# Reshaping an antibody Fv against a DUF4258 protein

The starting design is an antibody Fv that sits across a mostly helical face of its target, a DUF4258 domain-containing protein from the DPANN group.

Target: MKIINIEMHAFFRMIERGQRYGLDYIETKERAFNTVRSGRFAARKHLSKKHKTYCSYFSDNLSFFVVCLERDDKILIKTVIIEEGKE

Starting design: VH: QVQLVQSGAEVKKPGASVKVSCKASGYTFTDYFIHWVRQAPGQGLEWMGTIFPGVGRTNYAQKFQGRVSMTRDTSTSTVYMELSSLRYEDTAVYYCARLASFLPTSRDGTLLVTADYWGQGTLVTVSS VL: QSVLTQPASVSGSPGQSITISCTGTSSDIGNYDSVSWYQQHPGKAPKLMIYEVSNRPSGVSSRFSGSKSGNTASLTISGLQAEDEADYYCFSPAGSGSRVFGGGTKLTVL

Backbone model:
């Protein structure tokens, strides 16, 4: 399993976006990490060819899209997008 | 100045319920989670759950699921914790707290960690 | 609900260093870099000393430091002072929106 880190401004955006739906930063971080580990590869717009986006849908009708920079031993979360509904 | 002011001490009989209030001031009430933590005499801290006042979403520790209800009244900036079917082991000081969270600054990618703010605690004594 | 394992008590003399351990599982301490440490003096509410494993809030002495290895977090207090005599608790996410405290450690300054 690769080590998963969150870039600082991604962490800030994640907190802001999760609170909109009543998620605290711990639960939002947990969902983001689970999305990287077990989510499906998403065809959403990437920042560049080096970035990958993973998607998960949760039982409270929230979808997570986690944009990552993936390397041999590490995954760096670049942004977390949260939306109501299933993709 | 952030303040959390709780209701006064209560004495209850086994089987009763107690409802503790926590009035928040000095910040935007709907923007921050409130946690409830209790401490039995001579014992450690025990997390009971959270509420997000902005939407009213709650998370409860499994131990209290079915006996605890956390609510809020945005018009008075007050959260409530109600614990039902009280037992002798529920004797404790009950705290509400706005635990440290991360705040955006004026620029993306810059974070400020807030301080913790704790209520003064409410002693609930369960005795016959 | 699980409790993170801490030693019941530790002691040290003024000027010494001590370390308090906090052992959990791969579902809490081992899964998150989010452990916090709280200090509590008798009759008072807890005070945050360390967040996110190793960070100090503004106003907390640099004598307090935190670390984590595997499923165990550690709080180290150097240059012990009488005012450090208190109870100390670790606190961690435990999955599915839950949180868990350690059992607490009483620090005595001899």
């Amino acid at each position: 399993m690769k080590i998963i880190n969150i870039e600082m401004h991604a962490f800030f955006r994640m907190i802001e976006r999760g609170q909109r739906y009543g998620l605290d930063y711990i639960e939002t971080k947990e969902r983001a990490f689970n999305t990287v580990r077990s989510g499906r590869f998403a065809a959403r717009k990437h920042l560049s060819k080096k970035h990958k986006t993973y998607c998960s849908y949760f039982s409270d009708n929230l979808s997570f899209f986690v944009v990552c920079l993936e390397r041999d031993d590490k995954i760096l979360i670049k942004t977390v997008i949260i939306e109501e509904g299933k993709e | 100045q952030v303040q959390l002011v709780q209701s006064g001490a209560e004495v209850k009989k086994p089987g009763a319920s107690v409802k503790v209030s926590c009035k928040a001031s000095g910040y935007t009430f709907t923007d921050y989670f409130i946690h409830w933590v209790r401490q039995a005499p001579g014992q450690g801290l025990e997390w009971m759950g959270t509420i997000f006042p902005g939407v009213g979403r709650t998370n409860y520790a499994q131990k209290f699921q079915g006996r605890v209800s956390m609510t809020r009244d945005t018009s008075t900036s007050t959260v409530y914790m109600e614990l039902s079917s009280l037992r002798y082991e529920d004797t404790a000081v009950y705290y509400c707290a706005r635990l440290a969270s991360f705040l955006p600054t004026s620029r993306d990618g810059t974070l400020l960690v807030t301080a913790d703010y704790w209520g003064q605690g409410t002693l609930v004594t369960v005795s016959s | 609900q699980s409790v993170l394992t801490q030693p019941a008590s530790v002691s040290g003399s003024p000027g010494q260093s001590i370390t308090i351990s906090c052992t959990g599982t791969s579902s809490d301490i081992g899964n998150y870099d989010s452990v916090s440490w709280y200090q509590q003096h008798p009759g008072k509410a807890p005070k945050l000393m360390i967040y996110e494993v190793s960070n100090r809030p503004s106003g907390v002495s640099s004598r307090f430091s935190g670390s984590k290895s595997g499923n165990t977090a550690s709080l180290t207090i150097s240059g012990l002072q009488a005012e450090d005599e208190a109870d100390y608790y670790c606190f961690s996410p435990a999955g599915s929106g839950s949180r868990v405290f350690g059992g607490g450690t009483k620090l005595t300054v001899l």

Binder residues are marked HC (heavy chain) or LC (light chain) and numbered sequentially along each chain; unmarked residues are the target's. CDR-H3 rests on F11, F12 and Y25, while HC F33, HC F52 and HC R57 gather around the loop from G22 to D24. The light chain covers I26 and E30 and forms salt bridges with D24 and K29.

All structures, and every gain or loss in binding, are computed predictions that no measurement has confirmed. Each round modifies the running best, and its changes carry forward only if they improve on it.

## Round 1

What does HC T105→S / LC P93→Y do to the starting design?

Prediction: The modelled interface improves greatly, and both changes carry forward. In CDR-L3, proline reaches only I26, whereas tyrosine lies against I26, E27 and E30 and hydrogen-bonds to E30. HC T105 in CDR-H3 only grazes F12, and serine has no stable contact. The tyrosine is thus the likelier contributor, though it is not tested alone. The gain comes despite LC E52 losing its hydrogen bond to Y25.

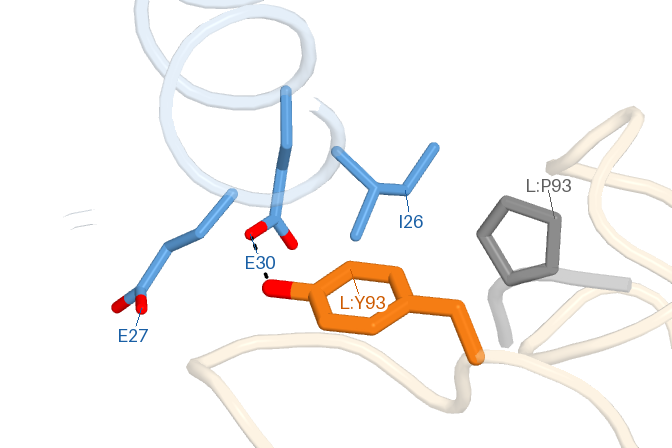
LC P93→Y is shown with the old side chain in gray, the new one in orange, and target residues I26, E27 and E30 in blue. Each close-up shows one of several predicted models, with close polar atoms joined by dashes; only those that persist from model to model count as bonds in the text.

## Round 2

How does HC S105→V / LC Y93→P compare with the running best?

Prediction: It is far less likely to bind, by the model. No reliable pose emerges, so its contacts are unknown. HC S105 has no stable contact to lose, which points to the removal of tyrosine from I26, E27 and E30 as the probable cost.

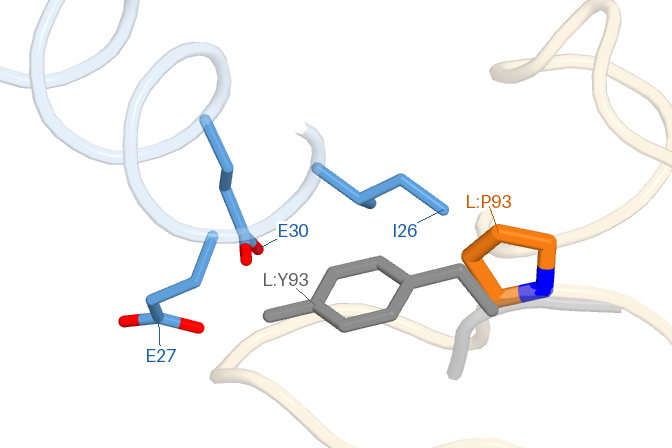
LC Y93→P appears beside I26, E27 and E30.

## Round 3

What follows from HC F102→D / LC Y93→R?

Prediction: The modelled interface deteriorates severely, leaving no dependable pose. HC F102 in CDR-H3 ordinarily nestles against F11, I15 and Y25, where burying an aspartate would probably be costly. Arginine might seem suited to E27 and E30, but it lacks the ring that LC Y93 lays against the helix.

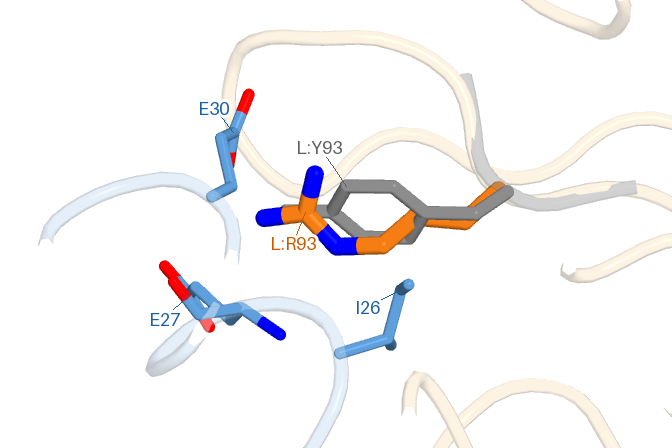
LC Y93→R is laid onto the earlier pose, near I26, E27 and E30.

## Round 4

How does the design fare with HC L111→V / LC G97→K?

Prediction: By the model, binding becomes much less likely, and the Fv cannot be placed with confidence. Valine may be too short to replace the CDR-H3 leucine against F11 and I15. LC G97 only brushes E27 and E30, but lysine could crowd CDR-L3 or restrict its backbone despite offering a complementary charge.

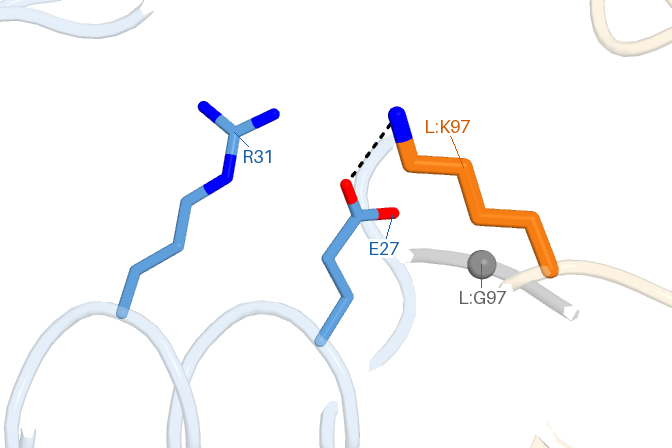
LC G97→K is drawn with E27 and R31.

## Round 5

What is the effect of HC F52→H / HC L111→A?

Prediction: The modelled interface deteriorates. In CDR-H2, histidine keeps the G22 contact and trades packing against Q19 for a hydrogen bond. Alanine loses the leucine's hold on F11 and I15, HC F102 leaves Y25, and hydrogen bonds from HC D31 to Q19 and HC R57 to G22 disappear. New contacts elsewhere with I6, G22 and L23 apparently do not compensate.

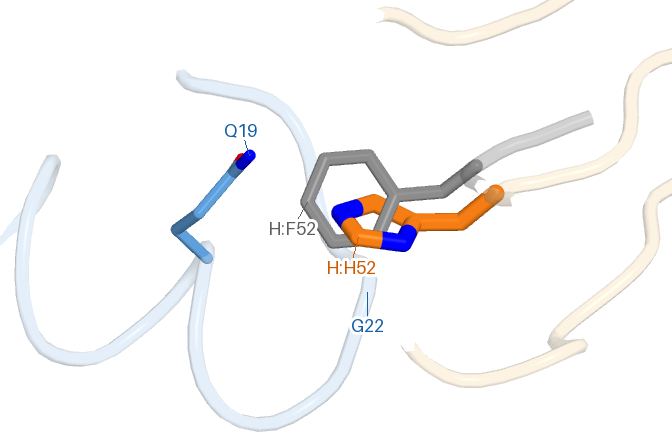
HC F52→H is shown next to Q19 and G22.

## Round 6

What happens with HC P104→I / HC L111→F?

Prediction: This design is more likely to bind, by the model, and becomes the running best. Isoleucine keeps the proline's contacts with F12 and I15, adds E16, and makes a backbone hydrogen bond to Q19 as HC D31 loses its own. Phenylalanine adds F12 to the leucine's F11 and I15. Together these CDR-H3 changes seem to cover the hydrophobic patch more fully.

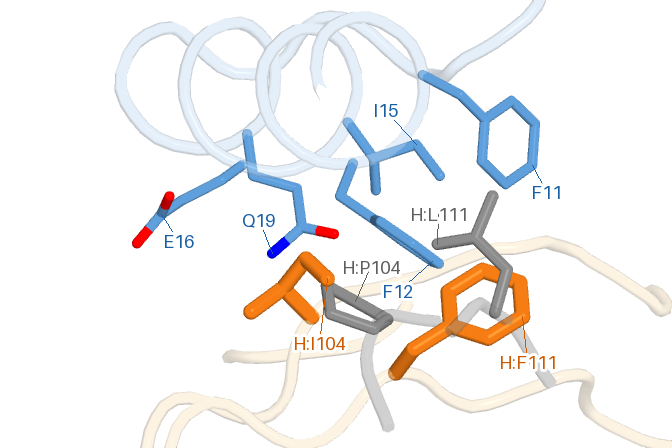
HC P104→I / HC L111→F is shown with F11, F12, I15, E16 and Q19.

## Round 7

Where does HC F52→S / HC R57→Y lead?

Prediction: The modelled interface deteriorates sharply, with no trustworthy pose. Serine removes the ring that meets Q19 and G22. HC R57, also in CDR-H2, lies along G22 and L23 and pairs with D60. Tyrosine cannot form that salt bridge, and any relief from repulsion by nearby R31 appears insufficient.

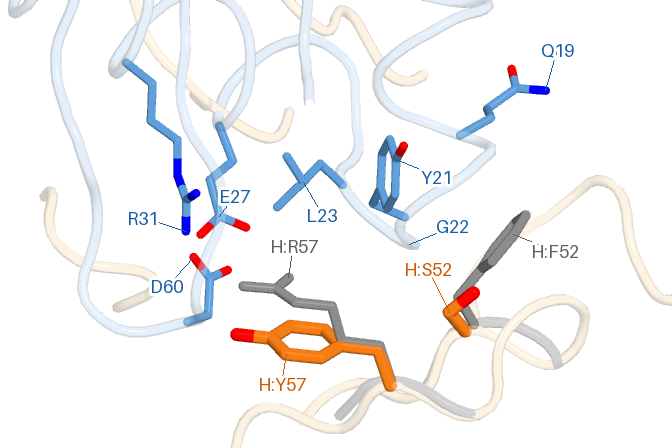
HC F52→S / HC R57→Y is overlaid on the earlier pose, among Q19, G22, L23, R31 and D60.

## Round 8

How does the interface respond to LC Y32→R / LC Y93→H?

Prediction: It deteriorates greatly in the model. Both tyrosines originally hydrogen-bond to E30. In CDR-L1, arginine forms a salt bridge with E30 but gives up I26, while histidine in CDR-L3 retains only I26. HC F111 also loses F11 and I15. The charge pair, even with new contacts elsewhere, seems a poor exchange for that packing.

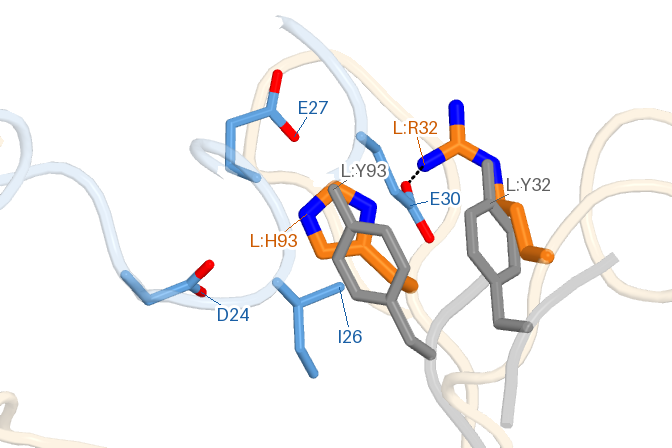
LC Y32→R / LC Y93→H appears with D24, I26, E27 and E30.

## Round 9

What comes of HC I104→P / LC Y93→P?

Prediction: Restoring these prolines makes binding far less likely, by the model. HC P104 still touches F12, I15 and E16 but loses the backbone hydrogen bond to Q19, consistent with proline having no amide hydrogen. LC P93 holds I26 alone, without E27 or E30. Either loss could contribute.

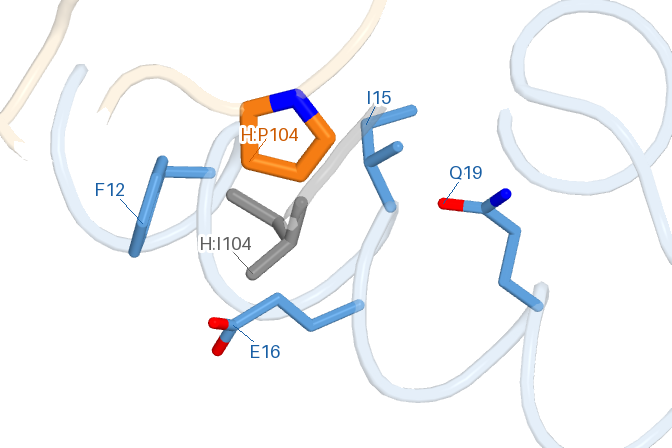
HC I104→P is drawn beside F12, I15, E16 and Q19.

## Round 10

What does HC F52→S / LC Y93→R do?

Prediction: The modelled interface deteriorates badly, and the pose is uncertain. Aromatic rings vanish from two places, one against Q19 and G22, the other against I26, E27 and E30. Plausibly, neither a small serine nor a flexible arginine supplies the same flat surface.

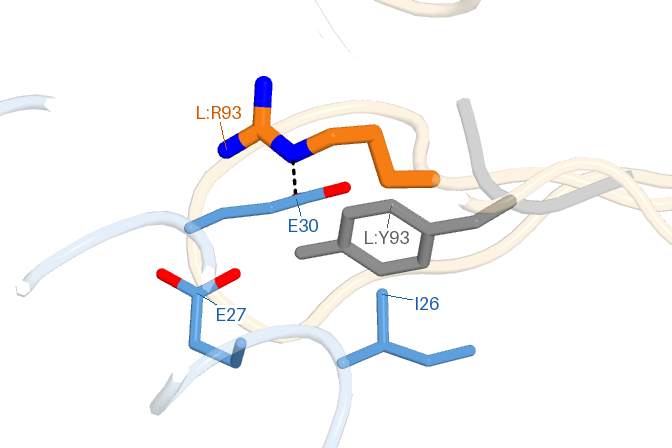
LC Y93→R is shown near I26, E27 and E30.

## Round 11

Which way does HC R57→I / HC F102→L move the design?

Prediction: It becomes much less likely to bind, by the model, with no settled placement. Isoleucine cannot reproduce the arginine's salt bridge to D60. Leucine remains hydrophobic but may fit Y25 differently from phenylalanine; the two effects cannot be separated.

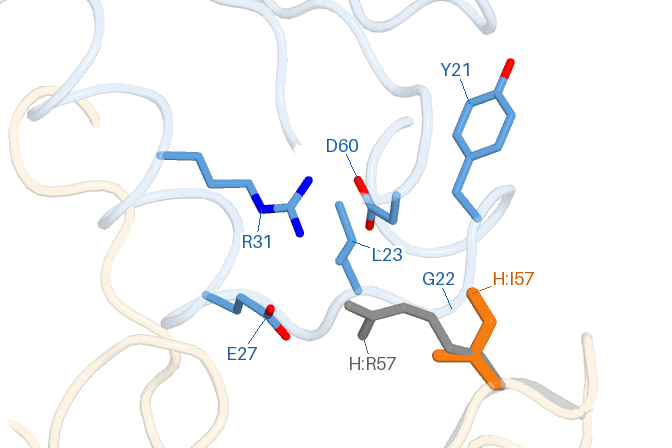
HC R57→I is placed on the earlier pose, with G22, L23, E27, R31 and D60.

## Round 12

How does HC L103→N / LC S34→R turn out?

Prediction: The modelled interface deteriorates steeply and yields no reliable pose. HC L103 in CDR-H3 only skims I15 and Q19, as LC S34 in CDR-L1 does I26, so the contacts explain little. A bulky arginine may simply lack room there.

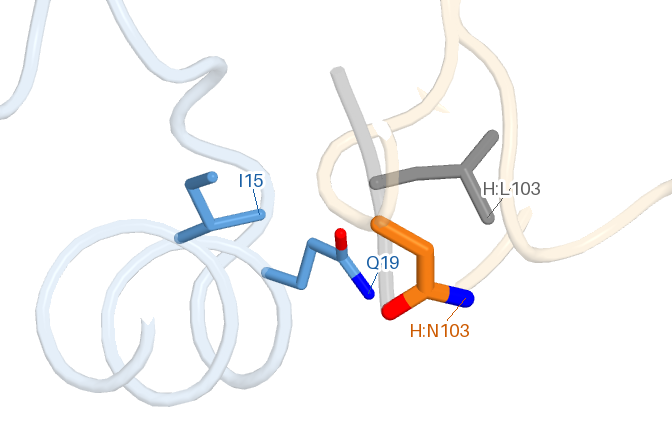
HC L103→N is superimposed on the earlier pose, beside I15 and Q19.

## Round 13

What results from HC F102→L / LC Y93→P?

Prediction: By the model, this variant is far less likely to bind. Leucine touches F11, I15 and Y25, where phenylalanine in this comparison touches only Y25. Proline keeps I26 but loses E27 and E30, including the hydrogen bond. The visible loss is on the light chain, although leucine's extra contacts need not mean a better fit.

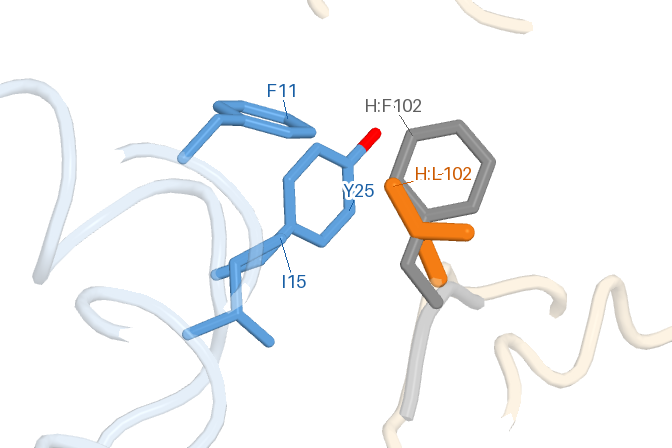
HC F102→L is shown with F11, I15 and Y25.

## Round 14

How does HC F102→M / LC R99→N affect the complex?

Prediction: The modelled interface deteriorates heavily, leaving the Fv's position unresolved. A flexible methionine replaces the ring against Y25, and neutral asparagine cannot maintain the salt bridge from CDR-L3 to D24. Both shape and charge may matter here.

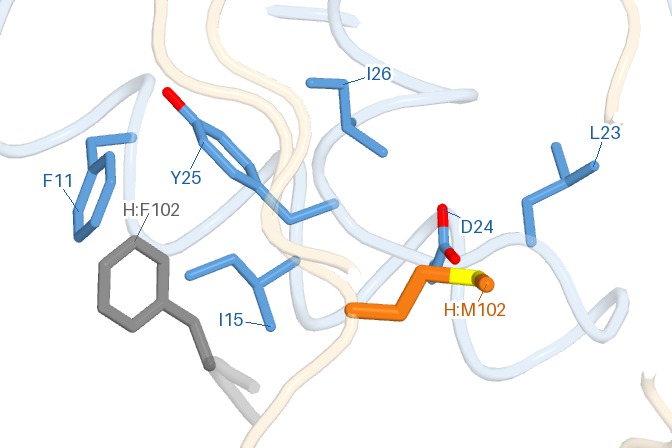
HC F102→M is laid onto the earlier pose, near F11, I15, D24 and Y25.

## Round 15

What is the outcome of LC Y32→H / LC S96→G?

Prediction: The modelled interface improves, and both changes join the running best. Histidine stays against E30 but drops the tyrosine's hydrogen bond and its contact with I26, which LC S34 now meets. Glycine preserves the serine's backbone hydrogen bond to E30. The contacts do not clearly explain the gain; smaller residues may let CDR-L1 and CDR-L3 settle more comfortably.

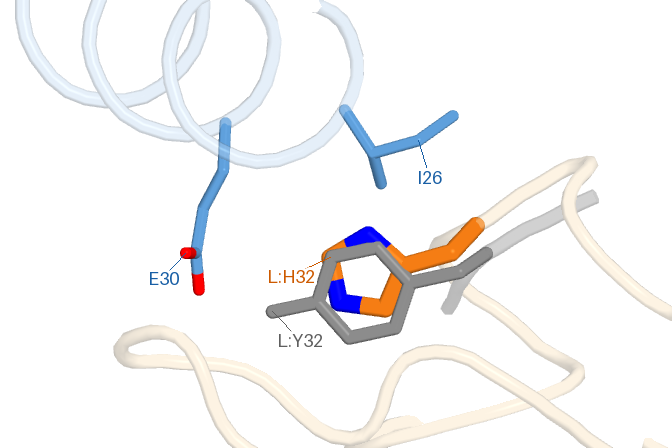
LC Y32→H appears next to I26 and E30.

## Round 16

How does LC Y93→P / LC R99→Q fare?

Prediction: Binding is much less likely, by the model, and no convincing pose is found. CDR-L3 gives up both the tyrosine spanning I26, E27 and E30 and the charge that pairs with D24, probably removing much of its grip.

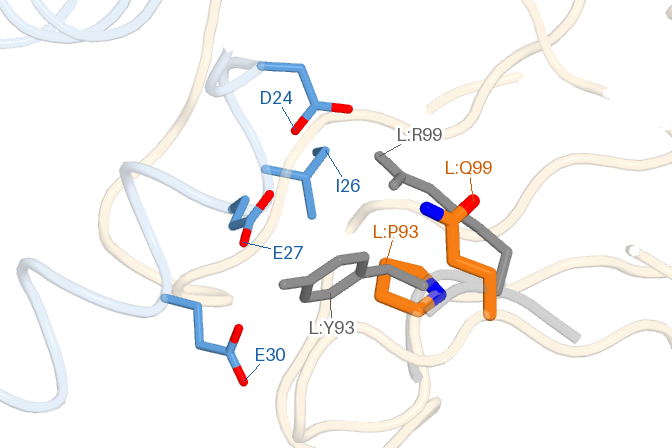
LC Y93→P / LC R99→Q is overlaid on the earlier pose, with D24, I26, E27 and E30.

## Round 17

What happens after HC I104→L / LC G97→T?

Prediction: The modelled interface deteriorates greatly. Leucine keeps E16 and the backbone hydrogen bond to Q19 but loses I15. Threonine presses against E27, which glycine only brushes, while LC Y93 loses both E27 and its hydrogen bond to E30. LC S34 also leaves I26, though LC E52 gains a hydrogen bond to Y25. A side chain in place of LC G97 may disturb its neighbours, which would fit the lysine result too.

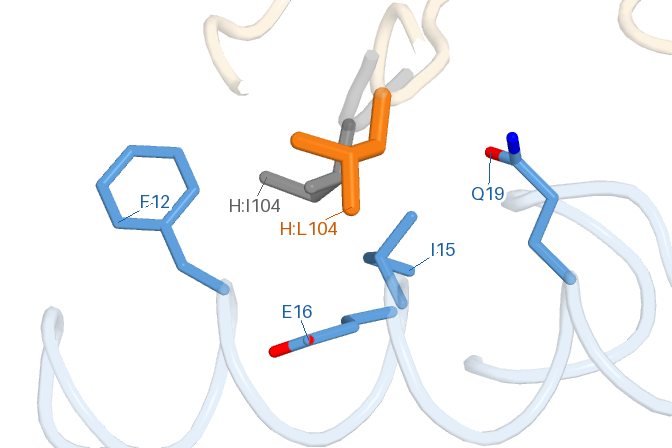
HC I104→L is drawn with F12, I15, E16 and Q19.

## Round 18

What does HC R57→Y / HC F102→V bring?

Prediction: The variant is far less likely to bind, by the model, and lacks a dependable pose. In the running best, HC R57 pairs with E27 and D60 and hydrogen-bonds to the G22 backbone, while HC F102 spans F11, I15 and Y25. Tyrosine lacks the charge for the first role, and valine probably lacks the reach for the second.

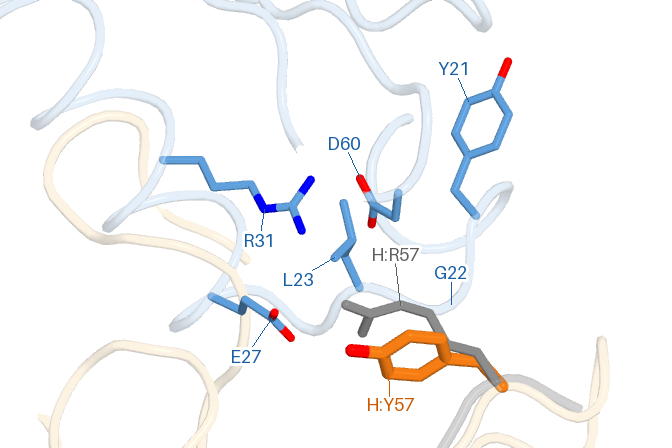
HC R57→Y is placed on the earlier pose, among G22, L23, E27, R31 and D60.

## The best design

The design from round 15 is the best overall, with a confidently predicted interface, and is far more likely to bind than the start, by the model. It carries HC P104→I / HC T105→S / HC L111→F / LC Y32→H / LC P93→Y / LC S96→G.

Final design: VH: QVQLVQSGAEVKKPGASVKVSCKASGYTFTDYFIHWVRQAPGQGLEWMGTIFPGVGRTNYAQKFQGRVSMTRDTSTSTVYMELSSLRYEDTAVYYCARLASFLISSRDGTFLVTADYWGQGTLVTVSS VL: QSVLTQPASVSGSPGQSITISCTGTSSDIGNHDSVSWYQQHPGKAPKLMIYEVSNRPSGVSSRFSGSKSGNTASLTISGLQAEDEADYYCFSYAGGGSRVFGGGTKLTVL

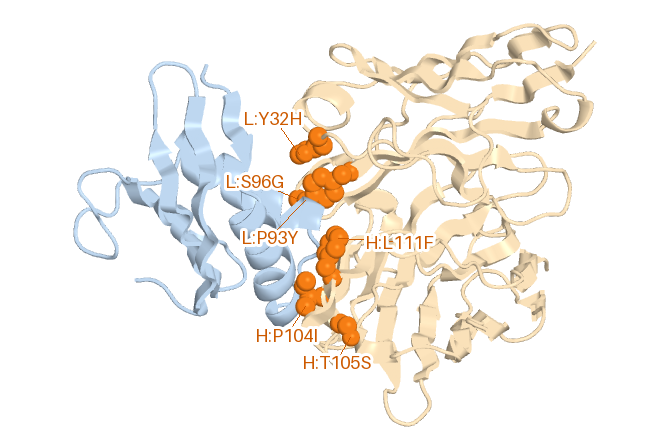
The whole final complex shows the target in pale blue, the binder in pale orange, and side chains that differ from the start as orange spheres.

## What this target wants from a binder

Because the changes come in pairs, preferences at single positions are inferences. On the hydrophobic patch of F11, F12, I15 and Y25, the predictions favor substantial nonpolar side chains: aromatic HC F102 and HC F111, and branched HC I104, whose backbone also bonds to Q19. Around the G22 loop they favor keeping the rings of HC F33 and HC F52.

Along I26, E27 and E30, the predictions favor LC Y93, which combines broad packing with a hydrogen bond; every pair that replaces it fares far worse. Nearby they favor LC H32 and the small LC S34, LC G96 and LC G97.

Positive charge appears useful in specific places, with HC R57 facing E27 and D60, and LC R99 facing D24. The predictions argue against neutralizing these arginines, shrinking the hydrophobic side chains, restoring the prolines, or adding arginine or lysine to the light-chain loops merely because acidic residues lie close by.